The target is a MarR family transcriptional regulator from Halobacteria.

Target sequence: MTRKYTQRDYVHMSVMRVRDWEFDARDIQTVIADDYDTEVSYETIRGALKTLREEGLLELTDDGNHYKRNF

Starting minibinder sequence: MTKKEREMLEEFSDSYDRVMKFLEKIKKNGESKKLRRKQIKTLEFFIDVLKDEVDDFDFSDDEVKDTLEDMIEEMEEKVKEIQ

This is the structural model for those sequences.
Amino acid sequence: MTRKYTQRDYVHMSVMRVRDWEFDARDIQTVIADDYDTEVSYETIRGALKTLREEGLLELTDDGNHYKRNF
Amino acid sequence: MTKKEREMLEEFSDSYDRVMKFLEKIKKNGESKKLRRKQIKTLEFFIDVLKDEVDDFDFSDDEVKDTLEDMIEEMEEKVKEIQ
């Protein structure tokens, strides 16, 4: 596989791989570091998760602090 | 099948169910064409990630691989249907 992934691509890939039903940006940052051996800034992750929520692919939990997948 | 293959099958089955359900929502919703294209593009990327995982995994059980590939093909066909 020779595809070059963007930082946003890593966030998307990590949302697919996160094991917890509810997760936050720190959880995604950990997945990116552990599974892809790369670093993506917390702010980039926050922005990508917000965009996924706006698309309806994620929703915020009742506490407003975590996301869950709608897919 | 191995334990890892069973876990993979369970995870893909969950992803399959959710992706298919979300694609039906896109089909039925009156979302803007712009939002719909973004949702489909994002789901296409997720499906491609699943394809890469199947291609990269060393299966001991060919029936597990075939089942996962069938799930992926069904998701791809659904995406084509709603475009």
């Amino acid at each position: 596989m020779t595809r070059k992934y963007t930082q946003r691509d890593y966030v998307h890939m990590s949302v697919m791989r996160v094991r917890d039903w509810e997760f936050d940006a720190r959880d995604i940052q950990t997945v990116i570091a552990d599974d892809y051996d790369t670093e993506v800034s917390y702010e980039t992750i926050r922005g990508a998760l917000k965009t996924l929520r706006e698309e309806g692919l994620l929703e915020l939990t009742d506490d407003g602090n975590h996301y869950k997948r709608n897919f | 099948m191995t334990k890892k293959e069973r876990e993979m099958l369970e995870e893909f089955s969950d992803s399959y169910d959710r992706v298919m359900k979300f694609l039906e929502k896109i089909k039925k919703n009156g979302e803007s064409k712009k939002l719909r294209r973004k949702q489909i593009k994002t789901l296409e990327f997720f499906i491609d990630v699943l394809k890469d995982e199947v291609d990269d995994f060393d299966f001991s059980d060919d029936e597990v691989k075939d089942t996962l590939e069938d799930m992926i093909e069904e998701m791809e066909e659904k995406v084509k249907e709603i475009q």

All structures and outcomes here are computed predictions, plausible but untested by experiment.

Does pairing Lys33Ala with Glu53Tyr favour binding or disfavour it? Both sit in the binder's second helix, where Lys33 has no lasting target contact and Glu53 forms a salt bridge with target Arg17.

The pair is predicted to favour it, and this variant becomes the parent sequence. Tyr53 hydrogen-bonds to target Tyr36, while binder Glu11 takes over the bridge to Arg17. The benefit may come from gaining a partner without abandoning the old one.

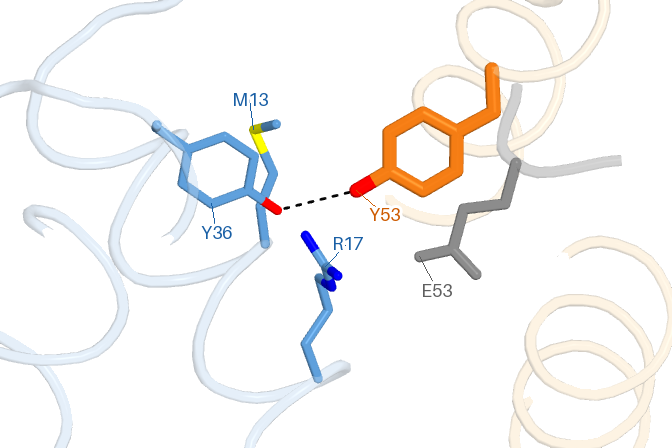
Glu53Tyr, with the old side chain gray, the new one orange, and target Met13, Arg17 and Tyr36 blue. Dashes in these pictures mark polar contacts in a single prediction; some don't hold up in repeat predictions, and the text doesn't count them.

True or false: Glu11Gly with Phe45Ile would boost affinity for the target. Glu11, in the first helix, pairs with target Arg17; Phe45, in the second, rests against target Tyr5, Asp9, His12 and Met13.

False; predicted affinity falls sharply, and no reliable binding arrangement emerges. Glycine removes a charge and may loosen the helix, while branched isoleucine probably fits poorly where a flat ring lay.

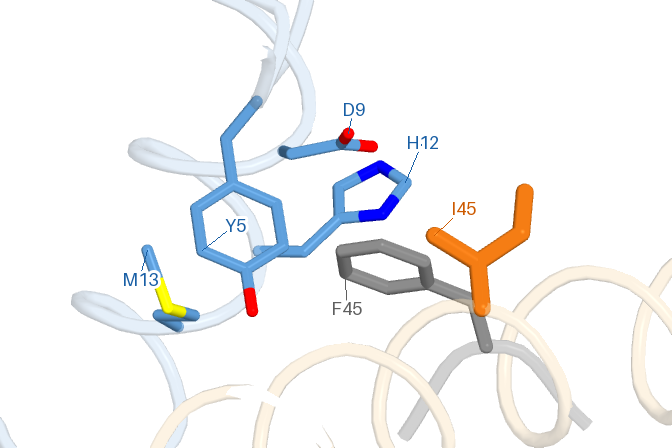
Phe45Ile beside target Tyr5, Asp9, His12 and Met13.

Do Lys25Arg and Phe46Leu disrupt association with the target? First-helix Lys25 hydrogen-bonds to the backbone of target Asn70, and second-helix Phe46 nestles among target His12, Met16 and Phe71.

Yes, modelled association weakens. Leu46 keeps the same neighbours, but Arg25 only grazes Asn70, and binder Glu11 loses its salt bridge. Leucine may fill this largely hydrophobic site less completely.

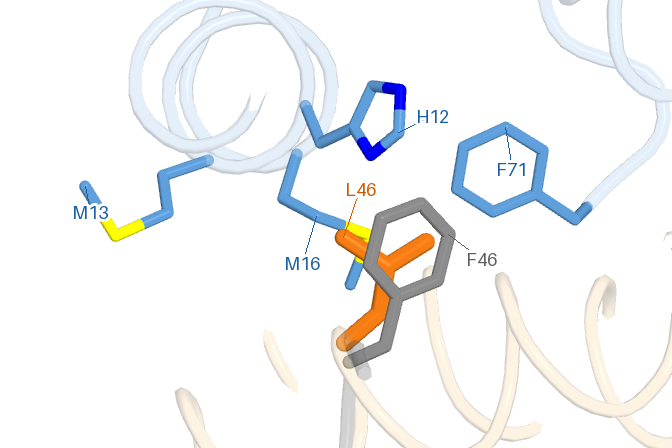
Phe46Leu among target His12, Met13, Met16 and Phe71.

Is binding favoured or disfavoured by Lys25Tyr with Phe45Ser? These replace the lysine bonded to target Asn70 and the ring covering target Tyr5, Asp9, His12 and Met13.

It is predicted to be disfavoured. Tyr25 finds no steady partner, and Ser45 only brushes Asp9 and His12. Small, polar serine probably leaves much of this patch uncovered.

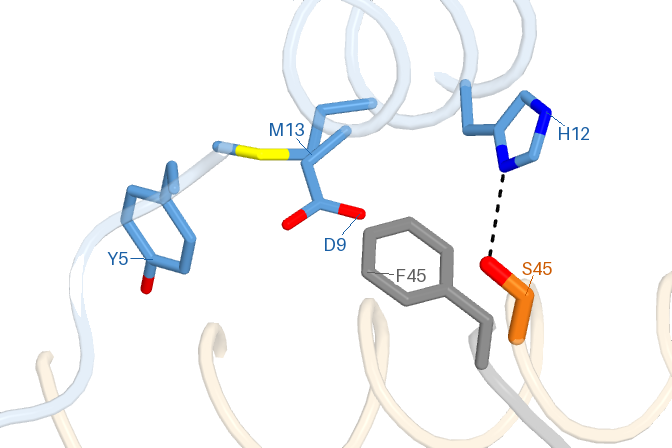
Phe45Ser with target Tyr5, Asp9, His12 and Met13.

True or false: Ser15Asn with Lys21Arg would raise affinity. In the first helix, Ser15 scarcely reaches target Met16, and Lys21 makes no consistent contact.

True, computed affinity rises, and both replacements enter the parent sequence. Asn15 and binder Val49 now press against Met16, while Arg21 skims target Phe71. Fuller enclosure of the methionine is a plausible reason.

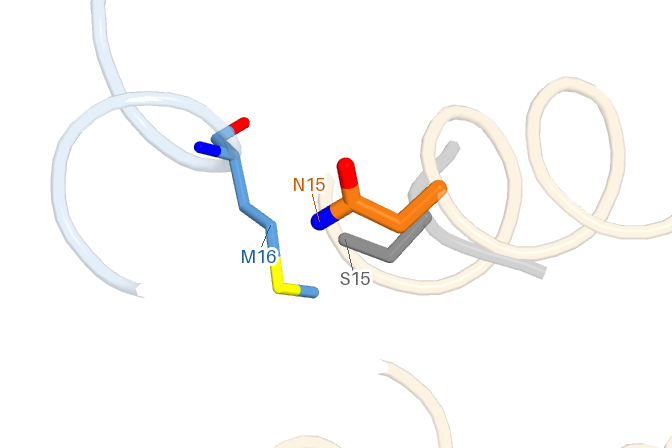
Ser15Asn next to target Met16.

Would Glu11Trp and Leu35Asn disrupt association? Glu11 bridges to target Arg17, and second-helix Leu35 leans on target Glu55.

Yes, association is predicted to suffer. Trp11 lies against target Met16 and Arg17 and bonds to the Met16 backbone. Asn35 still touches Glu55, but binder Thr42 loses its hydrogen bond there. That loss and the missing salt bridge may outweigh the new contacts.

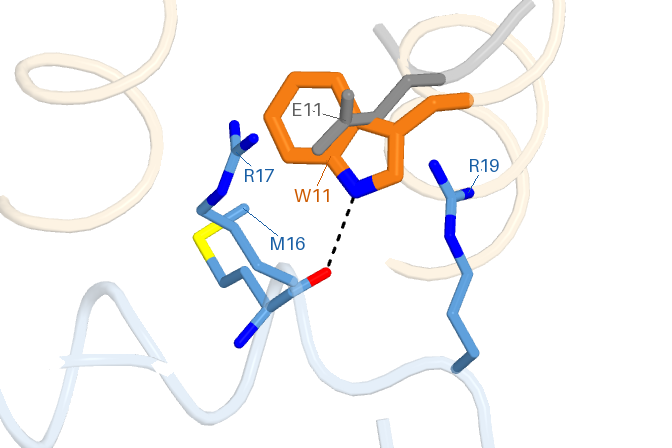
Glu11Trp near target Met16, Arg17 and Arg19.

Do Gln39Met and Phe46Lys favour binding or disfavour it? Second-helix Gln39 hydrogen-bonds to the backbone of target Glu55, and Phe46 contacts target His12, Met16 and Phe71.

They strongly disfavour it in the prediction, which cannot place the binder with confidence. Methionine cannot donate glutamine's hydrogen bond, and burying a charged lysine among hydrophobic groups is probably costly.

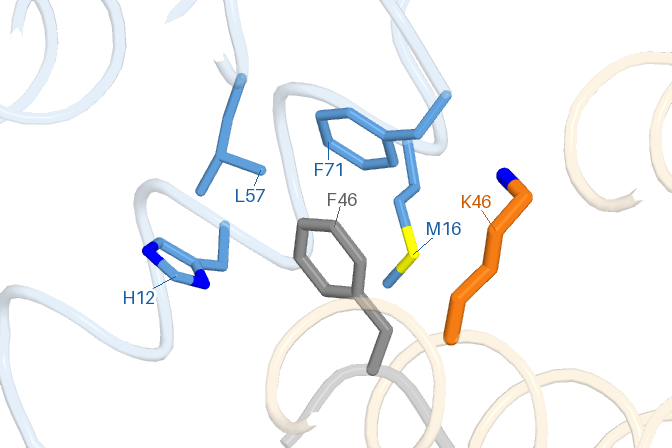
Phe46Lys amid target His12, Met16, Leu57 and Phe71.

True or false: Phe45Tyr with Asp56Tyr would boost affinity. Phe45 covers target Asp9, His12 and Met13, while Asp56, farther along the same helix, has no regular partner.

False; expected affinity drops steeply, with no dependable docking. Tyrosine adds only a hydroxyl to phenylalanine, so the site may be tight, although Asp56Tyr could also be responsible.

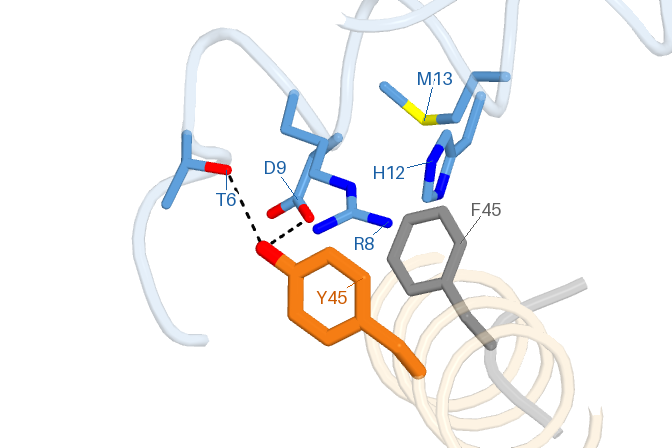
Phe45Tyr with target Thr6, Arg8, Asp9, His12 and Met13.

Is association disrupted by Arg18Glu with Thr42Tyr? First-helix Arg18 touches target Phe71 and the like-charged Arg69. Second-helix Thr42 hydrogen-bonds to target Glu55 and touches Leu57.

Yes, modelled association weakens, and the binder shifts. Tyr42 reaches target Phe71 and bonds to the His12 backbone, while Glu18 hardly meets target Met16 and Arg69. The bulky ring may displace the binder, and the charge reversal yields no salt bridge.

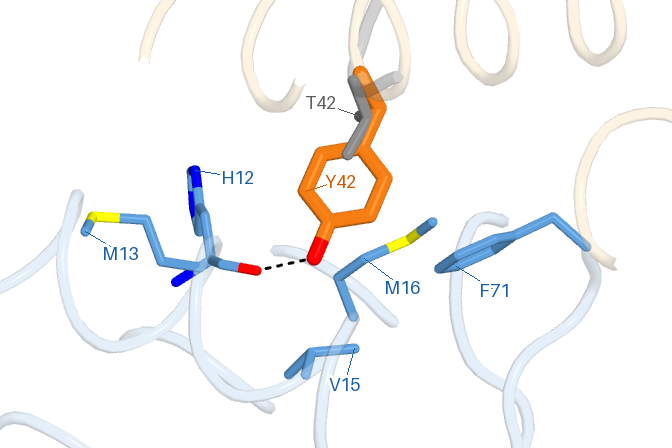
Thr42Tyr near target His12, Met16 and Phe71, with the old binder superimposed on the new pose.

Do the charge reversals Glu11Lys and Lys25Glu favour binding or disfavour it? Glu11 pairs with target Arg17, and Lys25 now only grazes target Asn70.

They are predicted to disfavour it heavily. Lys11 lands near target Arg69, Glu25 holds no contact, and binder Asp52 and Tyr53 lose their hydrogen bonds to target Tyr5 and Tyr36. Repulsion from this arginine-rich surface probably contributes.

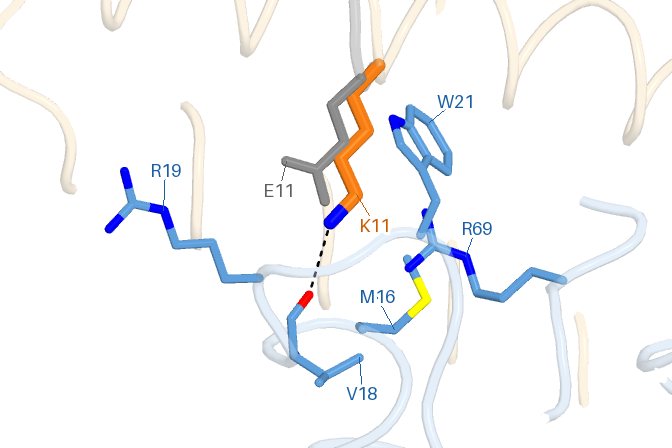
Glu11Lys near target Met16, Arg19 and Arg69, with the old binder overlaid on the new pose.

True or false: Phe22Trp with Asp56Asn would increase affinity. First-helix Phe22 lies against target Gly56, Leu57, Asn70 and Phe71; Asp56 has no stable contact.

False; computed affinity goes down. Trp22 keeps those neighbours except Asn70, Asn56 brushes target Met1, and binder Val49 leaves target Met16. The larger ring may disturb packing elsewhere.

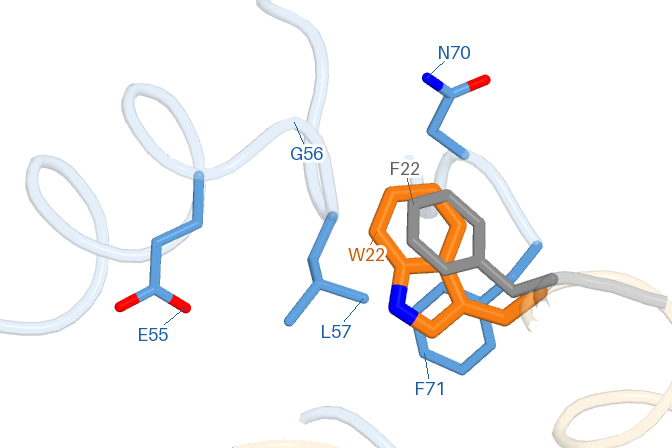
Phe22Trp beside target Gly56, Leu57, Asn70 and Phe71.

Do Glu11Phe and Phe22Ala disrupt association? They replace the glutamate bridged to target Arg17 and the ring touching target Gly56, Leu57, Asn70 and Phe71.

No, association is predicted to improve, and both join the parent sequence. Phe11 lies across target Met16 and Arg17, Ala22 retains only Phe71, and binder Asn15 bonds to the Met16 backbone. Moving bulk along the first helix may seat it better, though neither replacement is tested alone.

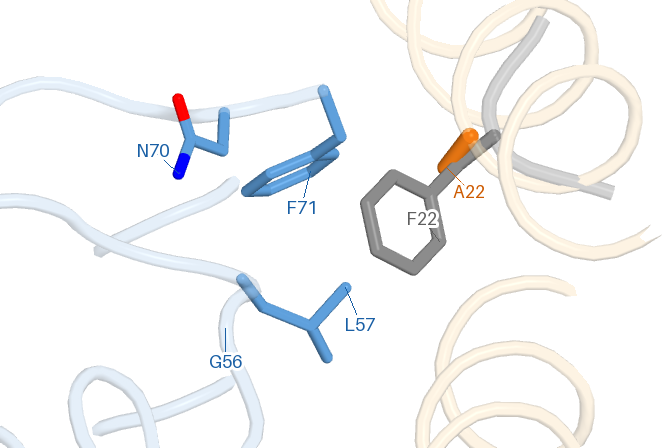
Phe22Ala with target Gly56, Leu57, Asn70 and Phe71.

Is binding favoured or disfavoured by Gln39Tyr with Phe45Trp? Gln39 bonds to the backbone of target Glu55, and Phe45 sits on target Asp9, His12 and Met13.

Predicted binding is greatly disfavoured, and no convincing complex forms. Two larger side chains may crowd the second helix off the target.

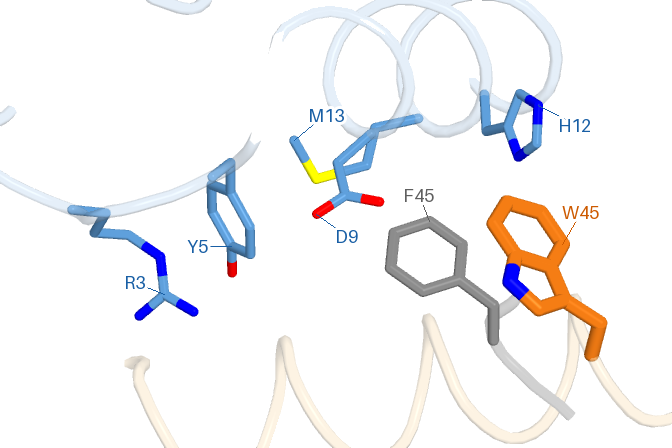
Phe45Trp near target Arg3, Tyr5, Asp9, His12 and Met13.

True or false: Lys25Arg with Leu50Arg would boost affinity. Lys25 again bonds to the backbone of target Asn70, and second-helix Leu50 touches target Met16.

False; modelled affinity plunges. Arg25 preserves the bond, but Arg50 sits near target Arg17, and binder Tyr53 loses its bond to target Tyr36. Trading hydrophobic contact for charge repulsion is the likelier cause.

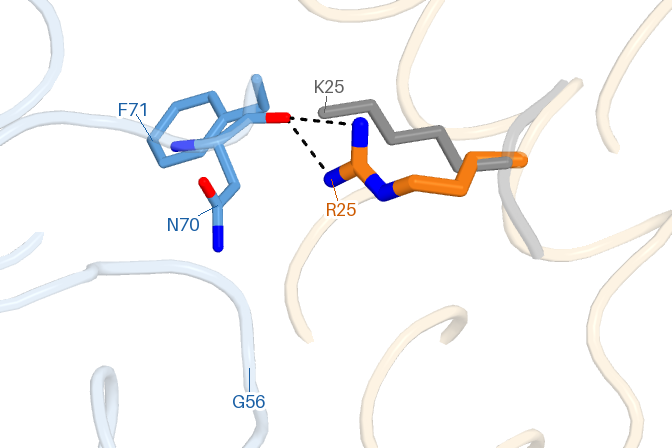
Lys25Arg beside target Gly56, Asn70 and Phe71.

Would Asn15Arg and Tyr53Trp disrupt association? Asn15 touches target Met16 and bonds to its backbone; Tyr53 touches target Met1 and bonds to Tyr36.

Yes, severely, according to the prediction. Arg15 bonds to the target backbone at Met16 and Val18 but approaches positively charged Arg69. Trp53 merely skims target Arg17, and binder Asp52 loses a salt bridge to target Arg3. Repulsion and lost polar contacts may both matter.

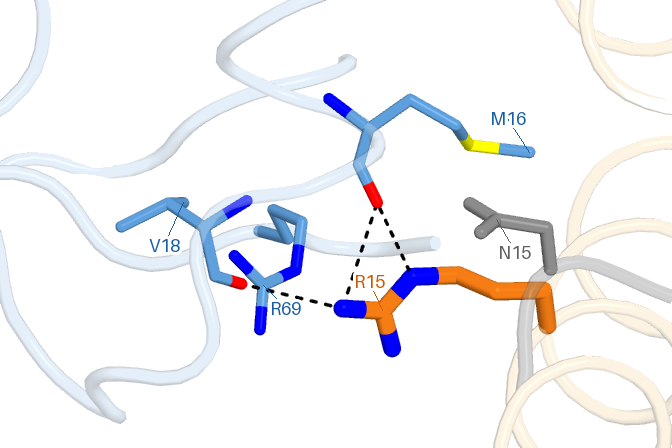
Asn15Arg with target Met16, Val18 and Arg69.

Do Met8Leu and Thr42Val favour binding or disfavour it? First-helix Met8 has no persistent target contact, while Thr42 bonds to target Glu55 and touches Leu57.

They markedly disfavour computed binding. Leu8 stays unengaged, Val42 meets target Leu52 and Leu57, and binder Asn15 loses its backbone bond to the target. Valine resembles threonine without the hydroxyl, suggesting that the Glu55 bond matters, though Met8Leu may contribute.

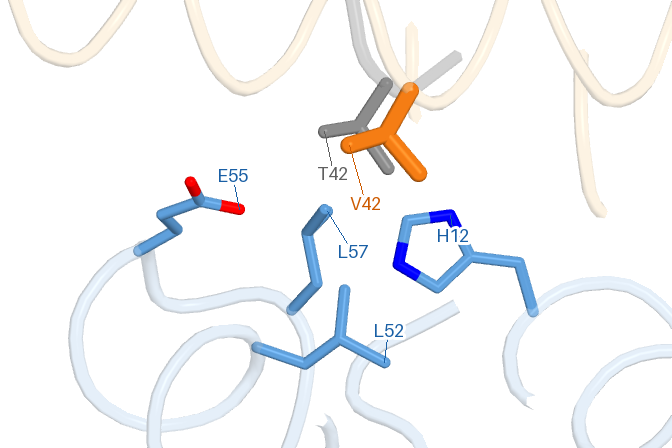
Thr42Val among target His12, Leu52, Glu55 and Leu57.

True or false: Glu44Lys alone would raise affinity. Glu44 lies in the second helix without steadily touching the target.

True, predicted affinity goes up, and the parent sequence takes on Lys44. It has no steady partner either, so the contacts do not explain the gain.

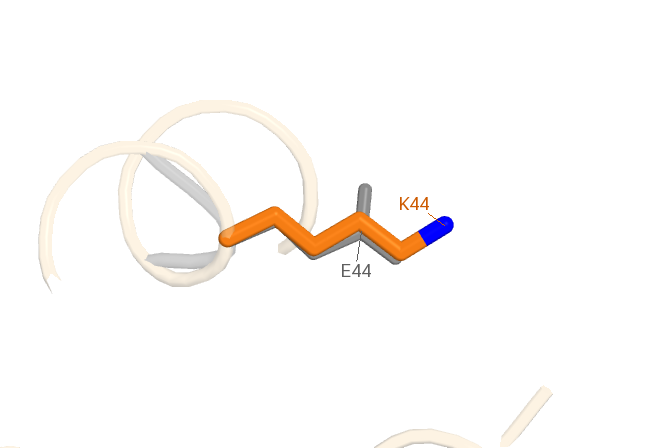
Glu44Lys, with no target residue near enough to draw.

Do Phe11Leu and Gly30Pro disrupt association? Phe11 spans target Met16 and Arg17, while Gly30 sits in a loop with no lasting target contact.

Yes, modelled association is much weaker. Leu11 keeps only Arg17, Pro30 gains no partner, and binder Arg18 loses a bond to the Met16 backbone. Reduced cover of Met16 or strain from rigid proline could be responsible.

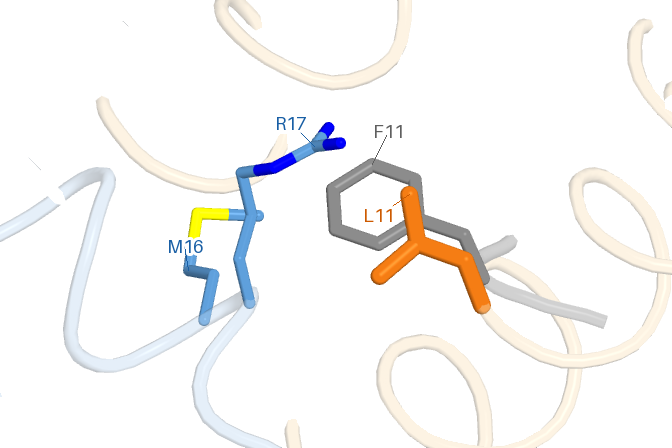
Phe11Leu beside target Met16 and Arg17.

The best design, predicted to bind far better than the start, carries Glu11Phe, Ser15Asn, Lys21Arg, Phe22Ala, Lys33Ala, Glu44Lys and Glu53Tyr.

Final sequence: MTKKEREMLEFFSDNYDRVMRALEKIKKNGESAKLRRKQIKTLKFFIDVLKDYVDDFDFSDDEVKDTLEDMIEEMEEKVKEIQ

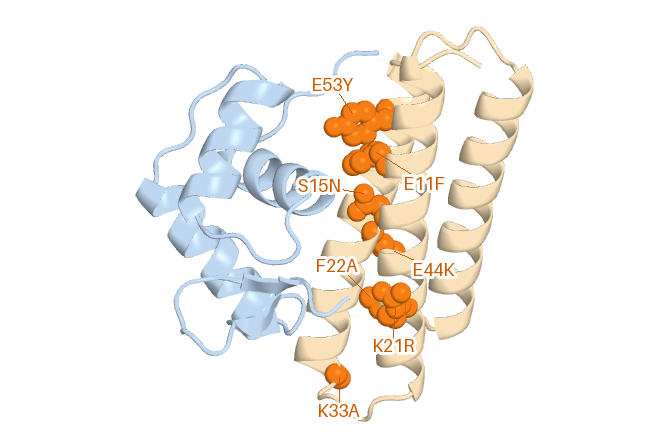
The final complex, with the target pale blue, the binder pale orange, and side chains that differ from the start as orange spheres.

The predictions favour a binder that surrounds target Met16 with hydrophobic Phe11, Phe46, Val49 and Leu50, while Asn15 and Arg18 bond to its backbone. They favour phenylalanine at binder position 45, over target Asp9, His12 and Met13, and small Ala22 when paired with Phe11. Around this core they favour polar anchors: binder Gln39 and Thr42 to target Glu55, binder Asp52 to target Arg3 and Tyr5, and binder Tyr53 to target Arg17 and Tyr36. Binder Lys44 helps without steady contact.

Because most replacements come in pairs, individual blame is tentative. On the binder, the predictions argue against positive charge at 11, 15, 46 or 50, extra bulk at 22, 39 or 42, losing the hydroxyl at 42, and replacing Phe45 or Phe46.